The target is a putative gamma-glutamylcyclotransferase from Deinococcus.

Target sequence: MTPPDSPALTTVFVYGTLMPGERNEHVARQGGDFQARPATLSGYRLIDLRPEAYPGVVSGTDTDMVTGYALTYAPAEWPTVLSFLDALEGLHETPPLYRRAAVTVQVAGQDEPAWVYLYARADRLAQAGAQTVASGDWRTVSDRALPATGDR

Starting binder: GEEDEKMIKKFFSESKDGKKAYDELEKLSPIEQKIIKKYVLKVLKDPNITIKELMDKYDEAKKDLKENGADTEASRKVAVQMFPVLLQNYKR

The two are predicted to dock like this:
Amino acid sequence: MTPPDSPALTTVFVYGTLMPGERNEHVARQGGDFQARPATLSGYRLIDLRPEAYPGVVSGTDTDMVTGYALTYAPAEWPTVLSFLDALEGLHETPPLYRRAAVTVQVAGQDEPAWVYLYARADRLAQAGAQTVASGDWRTVSDRALPATGDR
Amino acid sequence: GEEDEKMIKKFFSESKDGKKAYDELEKLSPIEQKIIKKYVLKVLKDPNITIKELMDKYDEAKKDLKENGADTEASRKVAVQMFPVLLQNYKR
């Protein structure tokens, strides 16, 4: 079944460096302002990727959950925001670094649709340095920060 | 200069999106081109540029266009085409 058209779905669920207060928040603001609301994504697992020092999200079990934020933008700004987010997340690399998908998140106990960037390199996940973040919350990873000269 | 122009053209020739963006840049007025190229070059000439610094250059380009009366729909479109290409090819 094709999902019904989401006329101007302009909410993205962020869980890593794009979150408010994290090192790439400014990329999330480049195309427009957002309303940030705490959110969770059930059924997915948060992975800490080392030495890259940024997280990925992959499908998990029904007890897995990721903590993050739903960032909501004005529809007029969304195409620009999307261009910068897709660029940061390597959507157009070969093979893609992340893939963009529509999911349901919980915001204040309510289901809402949102975009999410899911980690797309399965071969990387099988290698050393890919570890589940047990808390599901990137902010609990104490050595997550990189100097200002780091990438994503 | 001539070497600067070659640098921009070479970088943007390496992808389909880059080629499209460069073609649109060449259609802009001289002042629009000059301003956008200035900030593109600052990114390309800094091998240690951070993502934040790259995104700051995008904001600076928009501000400079506005201050020079060159903030047009065309120049905004080209900036939105070029700066994501810079970010997409940023060394990780």

Every structure and every change in binding described here is a computational prediction, and none has been checked by measurement.

## Positions 59 and 87

What does Asp59Ile + Leu87His do to the starting binder, our first parent sequence? Its Asp59 hydrogen-bonds to the target's Gln30, and its Leu87 rests against target Ala87 and Leu88. The candidate ranks far worse, with no reliable placement on the target. Isoleucine cannot make that hydrogen bond, and histidine brings polarity to a nonpolar contact, so either could be responsible.

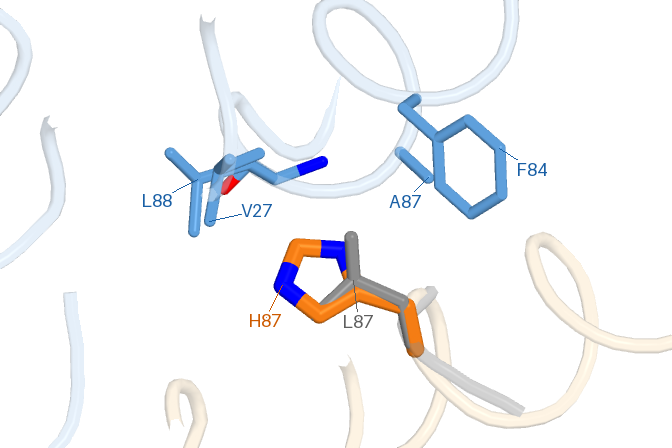
Leu87His laid onto the parent's pose near target Val27, Phe84, Ala87 and Leu88, with the old side chain gray, the new one orange and target residues blue. The close-ups each come from a single predicted structure, whose polar contacts are dashed; some don't hold up in repeat predictions, and the text doesn't count them.

## Position 52

Does charge matter where the binder's Lys52 leans on target His26? With Lys52Glu, the ranking is essentially unchanged, and the parent stays. Glutamate touches the same histidine, suggesting that this contact depends little on the sign of the charge.

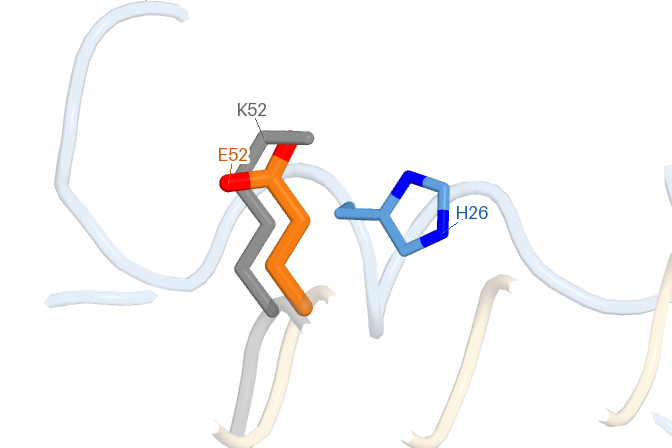
Lys52Glu beside target His26.

## Position 84

How does Pro84Leu fare, given that this helical proline sits against target Ser83 and Phe84? It is predicted to weaken binding greatly. No convincing complex emerges, perhaps because leucine reaches too far for a spot where the two proteins lie close together.

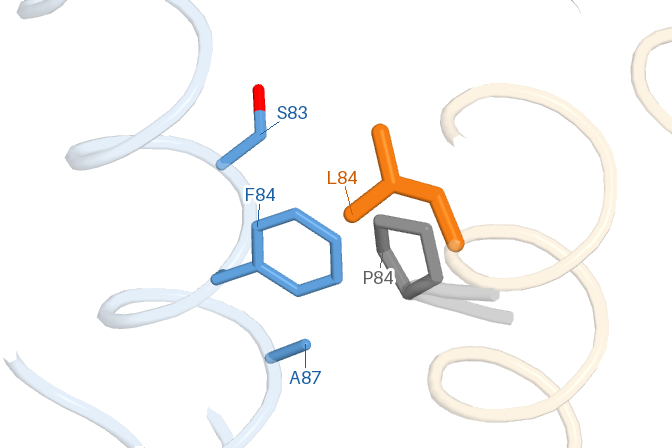
Pro84Leu with target Ser83, Phe84 and Ala87.

## Positions 51 and 55

What about Ile51Glu + Met55Trp? The binder's Ile51 touches target Leu88, while Met55, on the same helix, contacts target His26, Gln30 and Phe84. This is a much poorer predicted binder, with no settled pose. A charge beside leucine and a bulky ring in place of flexible methionine are both plausible causes.

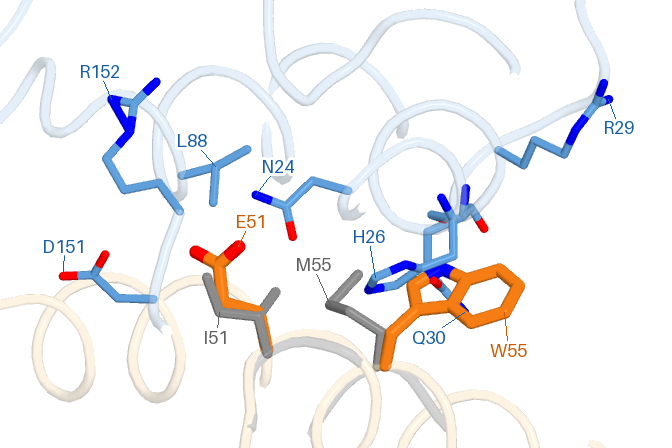
Met55Trp + Ile51Glu laid onto the parent's pose near target His26, Gln30 and Leu88.

## Positions 88 and 91

What happens near the binder's C-terminus with Gln88Arg + Lys91Pro? Gln88 lies against target Ala87 and His92, while Lys91, in the tail, has no lasting contact. The modelled interaction gets stronger, and this candidate becomes the parent sequence.

Arg88 has no stable partner here, but Pro91 meets target Arg152. The binder's Ile51 also gains target His26, and its Arg92 adds backbone hydrogen bonds to target Arg23 and Asn24. Proline may steady the tail, though this pair cannot separate the two replacements.

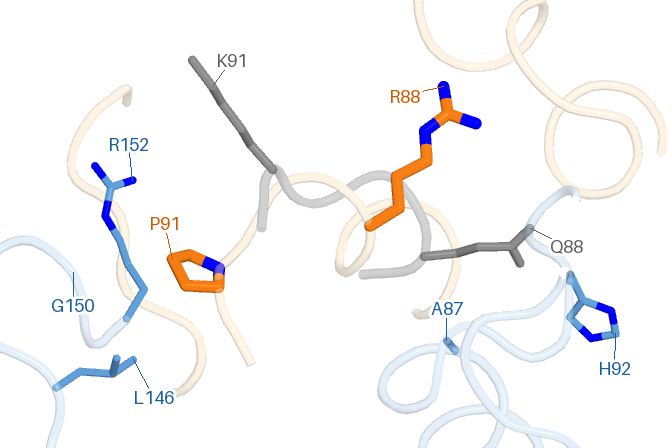
Gln88Arg + Lys91Pro with target Ala87, His92 and Arg152.

## Positions 52 and 55

Is there room for Lys52Gln + Met55His? The binder's Lys52 now only grazes target His26, and Met55 nestles against target Val27, Gln30 and Phe84. The candidate ranks far lower and cannot be placed with confidence. Since position 52 accepted glutamate earlier, suspicion falls on the polar histidine ring facing a largely hydrophobic patch.

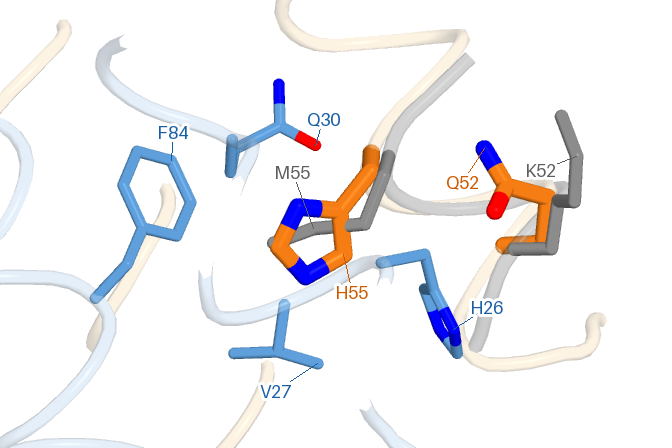
Met55His + Lys52Gln with target His26, Val27, Gln30 and Phe84.

## Positions 47 and 84

What if two prolines go, in Pro47Lys + Pro84Val? Pro47 sits in a binder loop without a regular partner, and Pro84 touches target Ser83 and Phe84. The candidate ranks better, so both replacements are carried forward.

Lys47 stays unengaged, and Val84 keeps proline's partners. The binder's Val80 gains target Phe84 and its Arg88 gains target His92, although Met55 loses target Val27 and Arg92 loses its two new backbone bonds. Compact valine may fit where leucine did not, but Lys47 could also contribute.

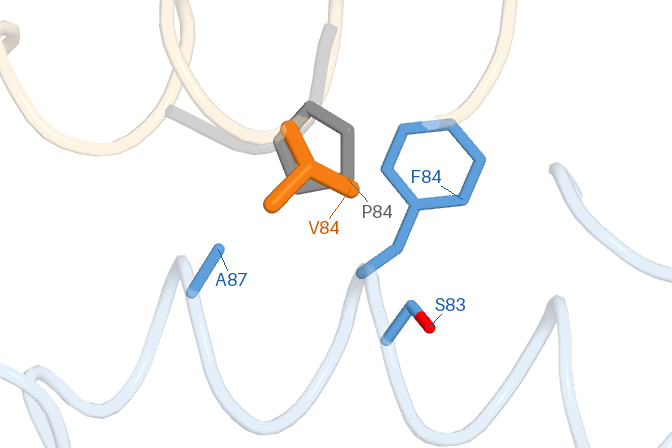
Pro84Val with target Ser83, Phe84 and Ala87.

## Positions 58 and 92

What follows from Tyr58Glu + Arg92Gln? The binder's Tyr58 lies against target Phe84. Its terminal Arg92 contacts target Tyr54, Leu97 and Tyr98, forms a salt bridge with Glu89, and hydrogen-bonds to Tyr98 and the backbone of Leu88. Predicted binding weakens sharply, and no dependable pose remains. Losing an aromatic contact, the salt bridge, or both could explain it.

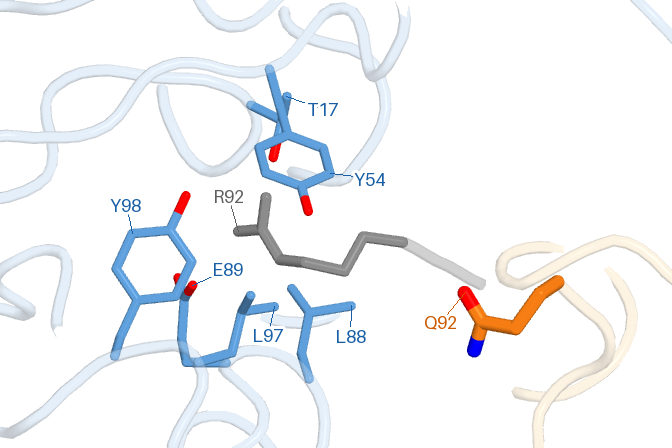
Arg92Gln laid onto the parent's pose among target Tyr54, Leu88, Glu89, Leu97 and Tyr98.

## Positions 62 and 92

Can a ring serve at the terminus, as in Lys62Asn + Arg92Tyr? The binder's Lys62 just brushes target Gln30, while Arg92 holds the network around target Glu89. The candidate ranks much worse, and its position on the target is uncertain. Tyrosine cannot form the salt bridge, which seems a larger loss than the lysine's marginal contact.

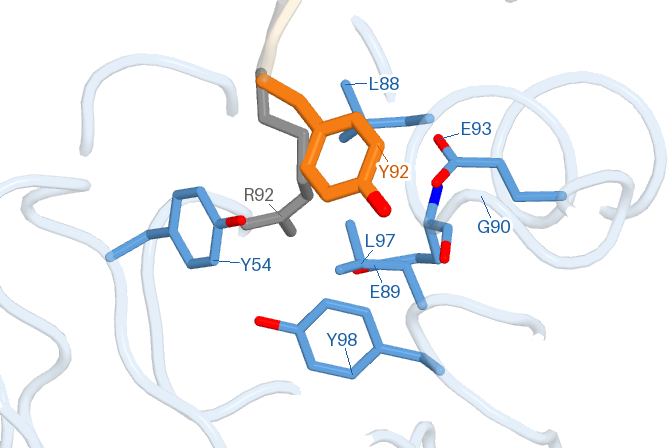
Arg92Tyr laid onto the parent's pose near target Tyr54, Glu89 and Tyr98.

## Position 90

Does a single hydroxyl matter? Tyr90Phe removes one from a binder tail residue with no consistent target contact. The result is a better predicted binder and the new parent sequence. Phe90 only skims target Arg152, but Met55 regains target Val27 and Leu87 adds target Phe84, while Lys52 loses a backbone bond to target His26. The benefit may come indirectly, through closer hydrophobic packing.

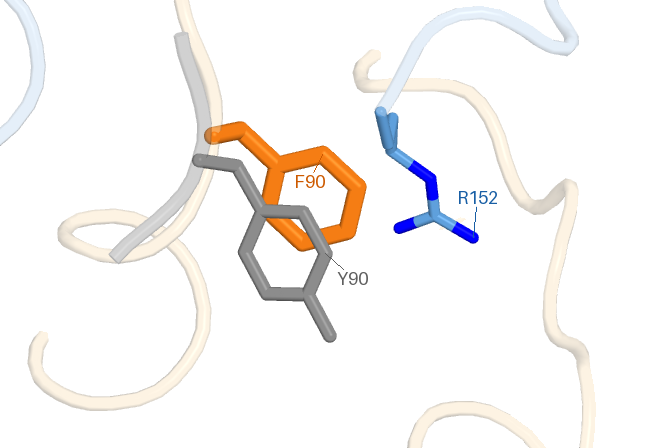
Tyr90Phe near target Arg152.

## Position 48

What does Asn48Ala do in a binder loop where asparagine scarcely reaches target Arg152? It is predicted to strengthen binding and is kept. Ala48 makes a backbone hydrogen bond to that arginine, possibly because a smaller side chain lets the main chain approach.

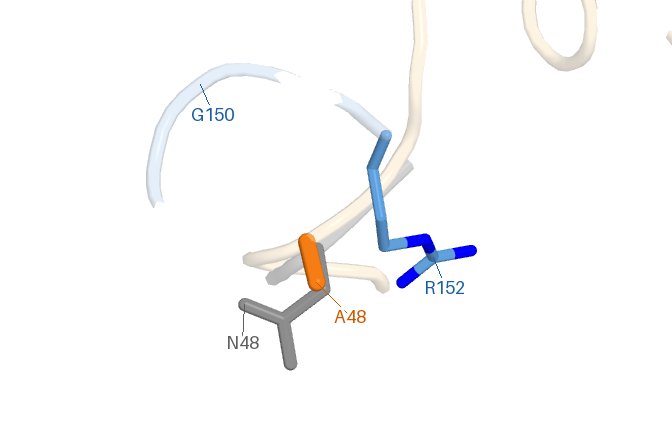
Asn48Ala with target Gly150 and Arg152.

## Position 88

What if Arg88Gln restores the original residue, where the binder's arginine now touches target Ala87 and His92? The modelled interaction gets much weaker.

Glutamine keeps both partners and adds a backbone bond to target His92, and the binder also gains contacts with target His26 and Gln30. However, Met55 loses target Val27, and Arg92 loses its hydrogen bonds to target Arg23 and Tyr98. Arg88 therefore matters in this parent, perhaps by helping to seat the tail.

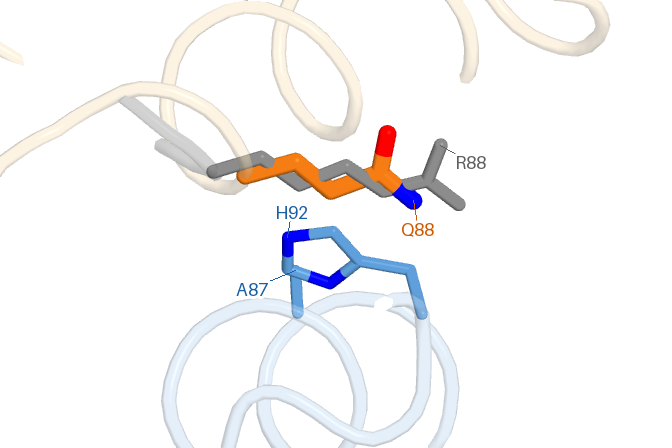
Arg88Gln with target Ala87 and His92.

## Position 87

Are isomers interchangeable? Leu87Ile alters a helical binder residue that contacts target Val27, Phe84, Ala87 and Leu88. It ranks far lower. Ile87 no longer reaches Val27, and the binder's Arg92 loses its packing and hydrogen bond with target Tyr98. Branching nearer the backbone probably fills this patch less well, so shape seems to count alongside hydrophobicity.

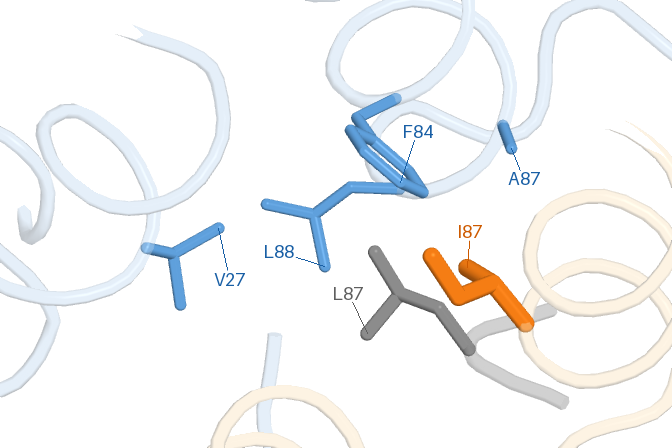
Leu87Ile among target Val27, Phe84, Ala87 and Leu88.

## Positions 59 and 92

How does Asp59Asn + Arg92Tyr compare? The binder's Asp59 now hardly meets target Gln30, while Arg92 engages target Arg23, Tyr54, Leu88, Glu89 and Tyr98. Predicted binding is far weaker, with no trustworthy pose. The replacement at 59 is mild, so the tyrosine, shared with an earlier candidate, is the likelier cause.

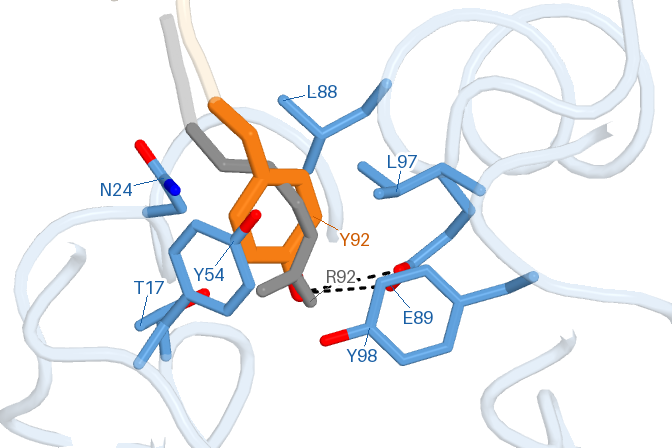
Arg92Tyr with target Tyr54, Leu88, Glu89 and Tyr98.

## Position 92

What does Arg92Ile do alone, at the binder residue that bridges to target Glu89 and lies against target Tyr54 and Tyr98? It gives a far poorer predicted binder with no clear docking position. This isolates the arginine's importance. Glutamine, tyrosine and isoleucine all lack its combination of reach and positive charge, which this site appears to need.

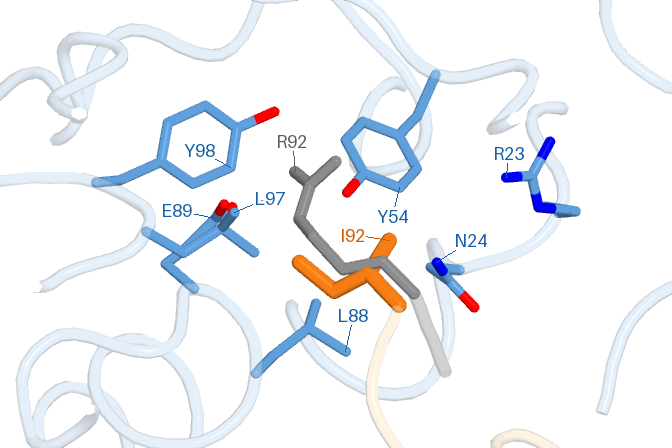
Arg92Ile with target Tyr54, Glu89 and Tyr98.

## Position 48 again

What does Ala48Phe change, where the binder's backbone bonds to target Arg152? The candidate ranks about level with the parent, which is retained. The bond disappears, and Phe48 lightly touches target Asp151. Neither that bond nor a small side chain seems essential, leaving alanine's earlier gain only partly explained.

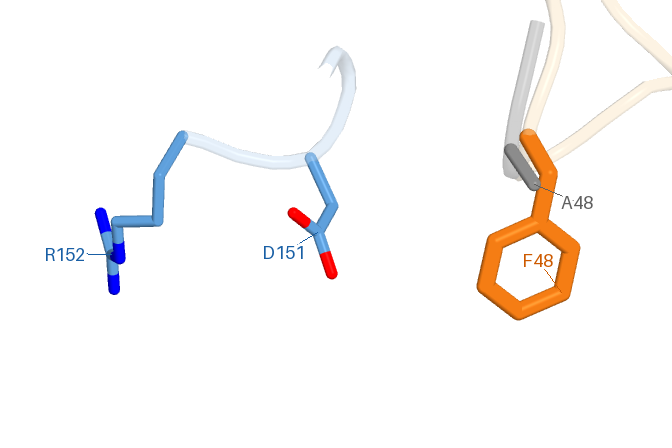
Ala48Phe near target Asp151 and Arg152.

## Positions 50 and 83

And Thr50Tyr + Phe83Met? The binder's loop residue Thr50 touches target Arg152, and its helical Phe83 meets target Phe84. The candidate ranks far worse. Tyr50 finds no steady partner, Met83 still touches Phe84, and the binder's Asp59 regains a hydrogen bond to target Gln30. The lost Arg152 contact or the lost ring-to-ring packing could be the reason.

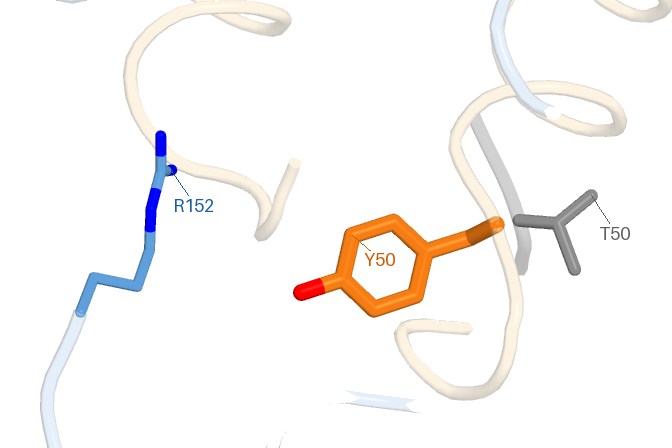
Thr50Tyr near target Arg152.

## What the predictions favor

The best design carries Pro47Lys + Asn48Ala + Pro84Val + Gln88Arg + Tyr90Phe + Lys91Pro. It ranks far better than the starting binder, and its interface is modelled with confidence.

Final binder: GEEDEKMIKKFFSESKDGKKAYDELEKLSPIEQKIIKKYVLKVLKDKAITIKELMDKYDEAKKDLKENGADTEASRKVAVQMFVVLLRNFPR

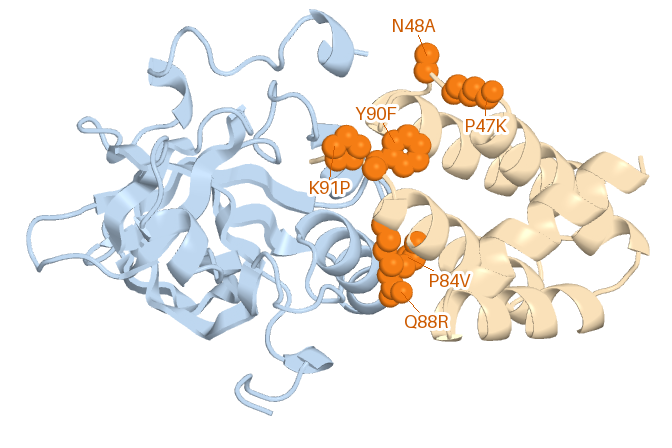
The final complex, with the target pale blue, the binder pale orange and side chains that differ from the start as orange spheres.

The predictions favor a close hydrophobic fit around target Phe84, supplied by the binder's Met55, Tyr58, Phe83, Val84 and Leu87. Position 87 prefers leucine's shape, and position 84 a compact side chain. At the binder's end, they favor Arg92 for target Glu89 and Tyr98, with Arg88 against target Ala87 and His92. Target Arg152 is met by salt bridges from the binder's Asp46 and Glu53, along with Thr50 and the backbone of Ala48. Positions 48 and 52 allow some variety.

The clearest things to avoid are replacing either arginine, isoleucine at 87 and leucine at 84. Polar or bulky replacements around the hydrophobic patch also look risky, although that evidence comes largely from paired changes.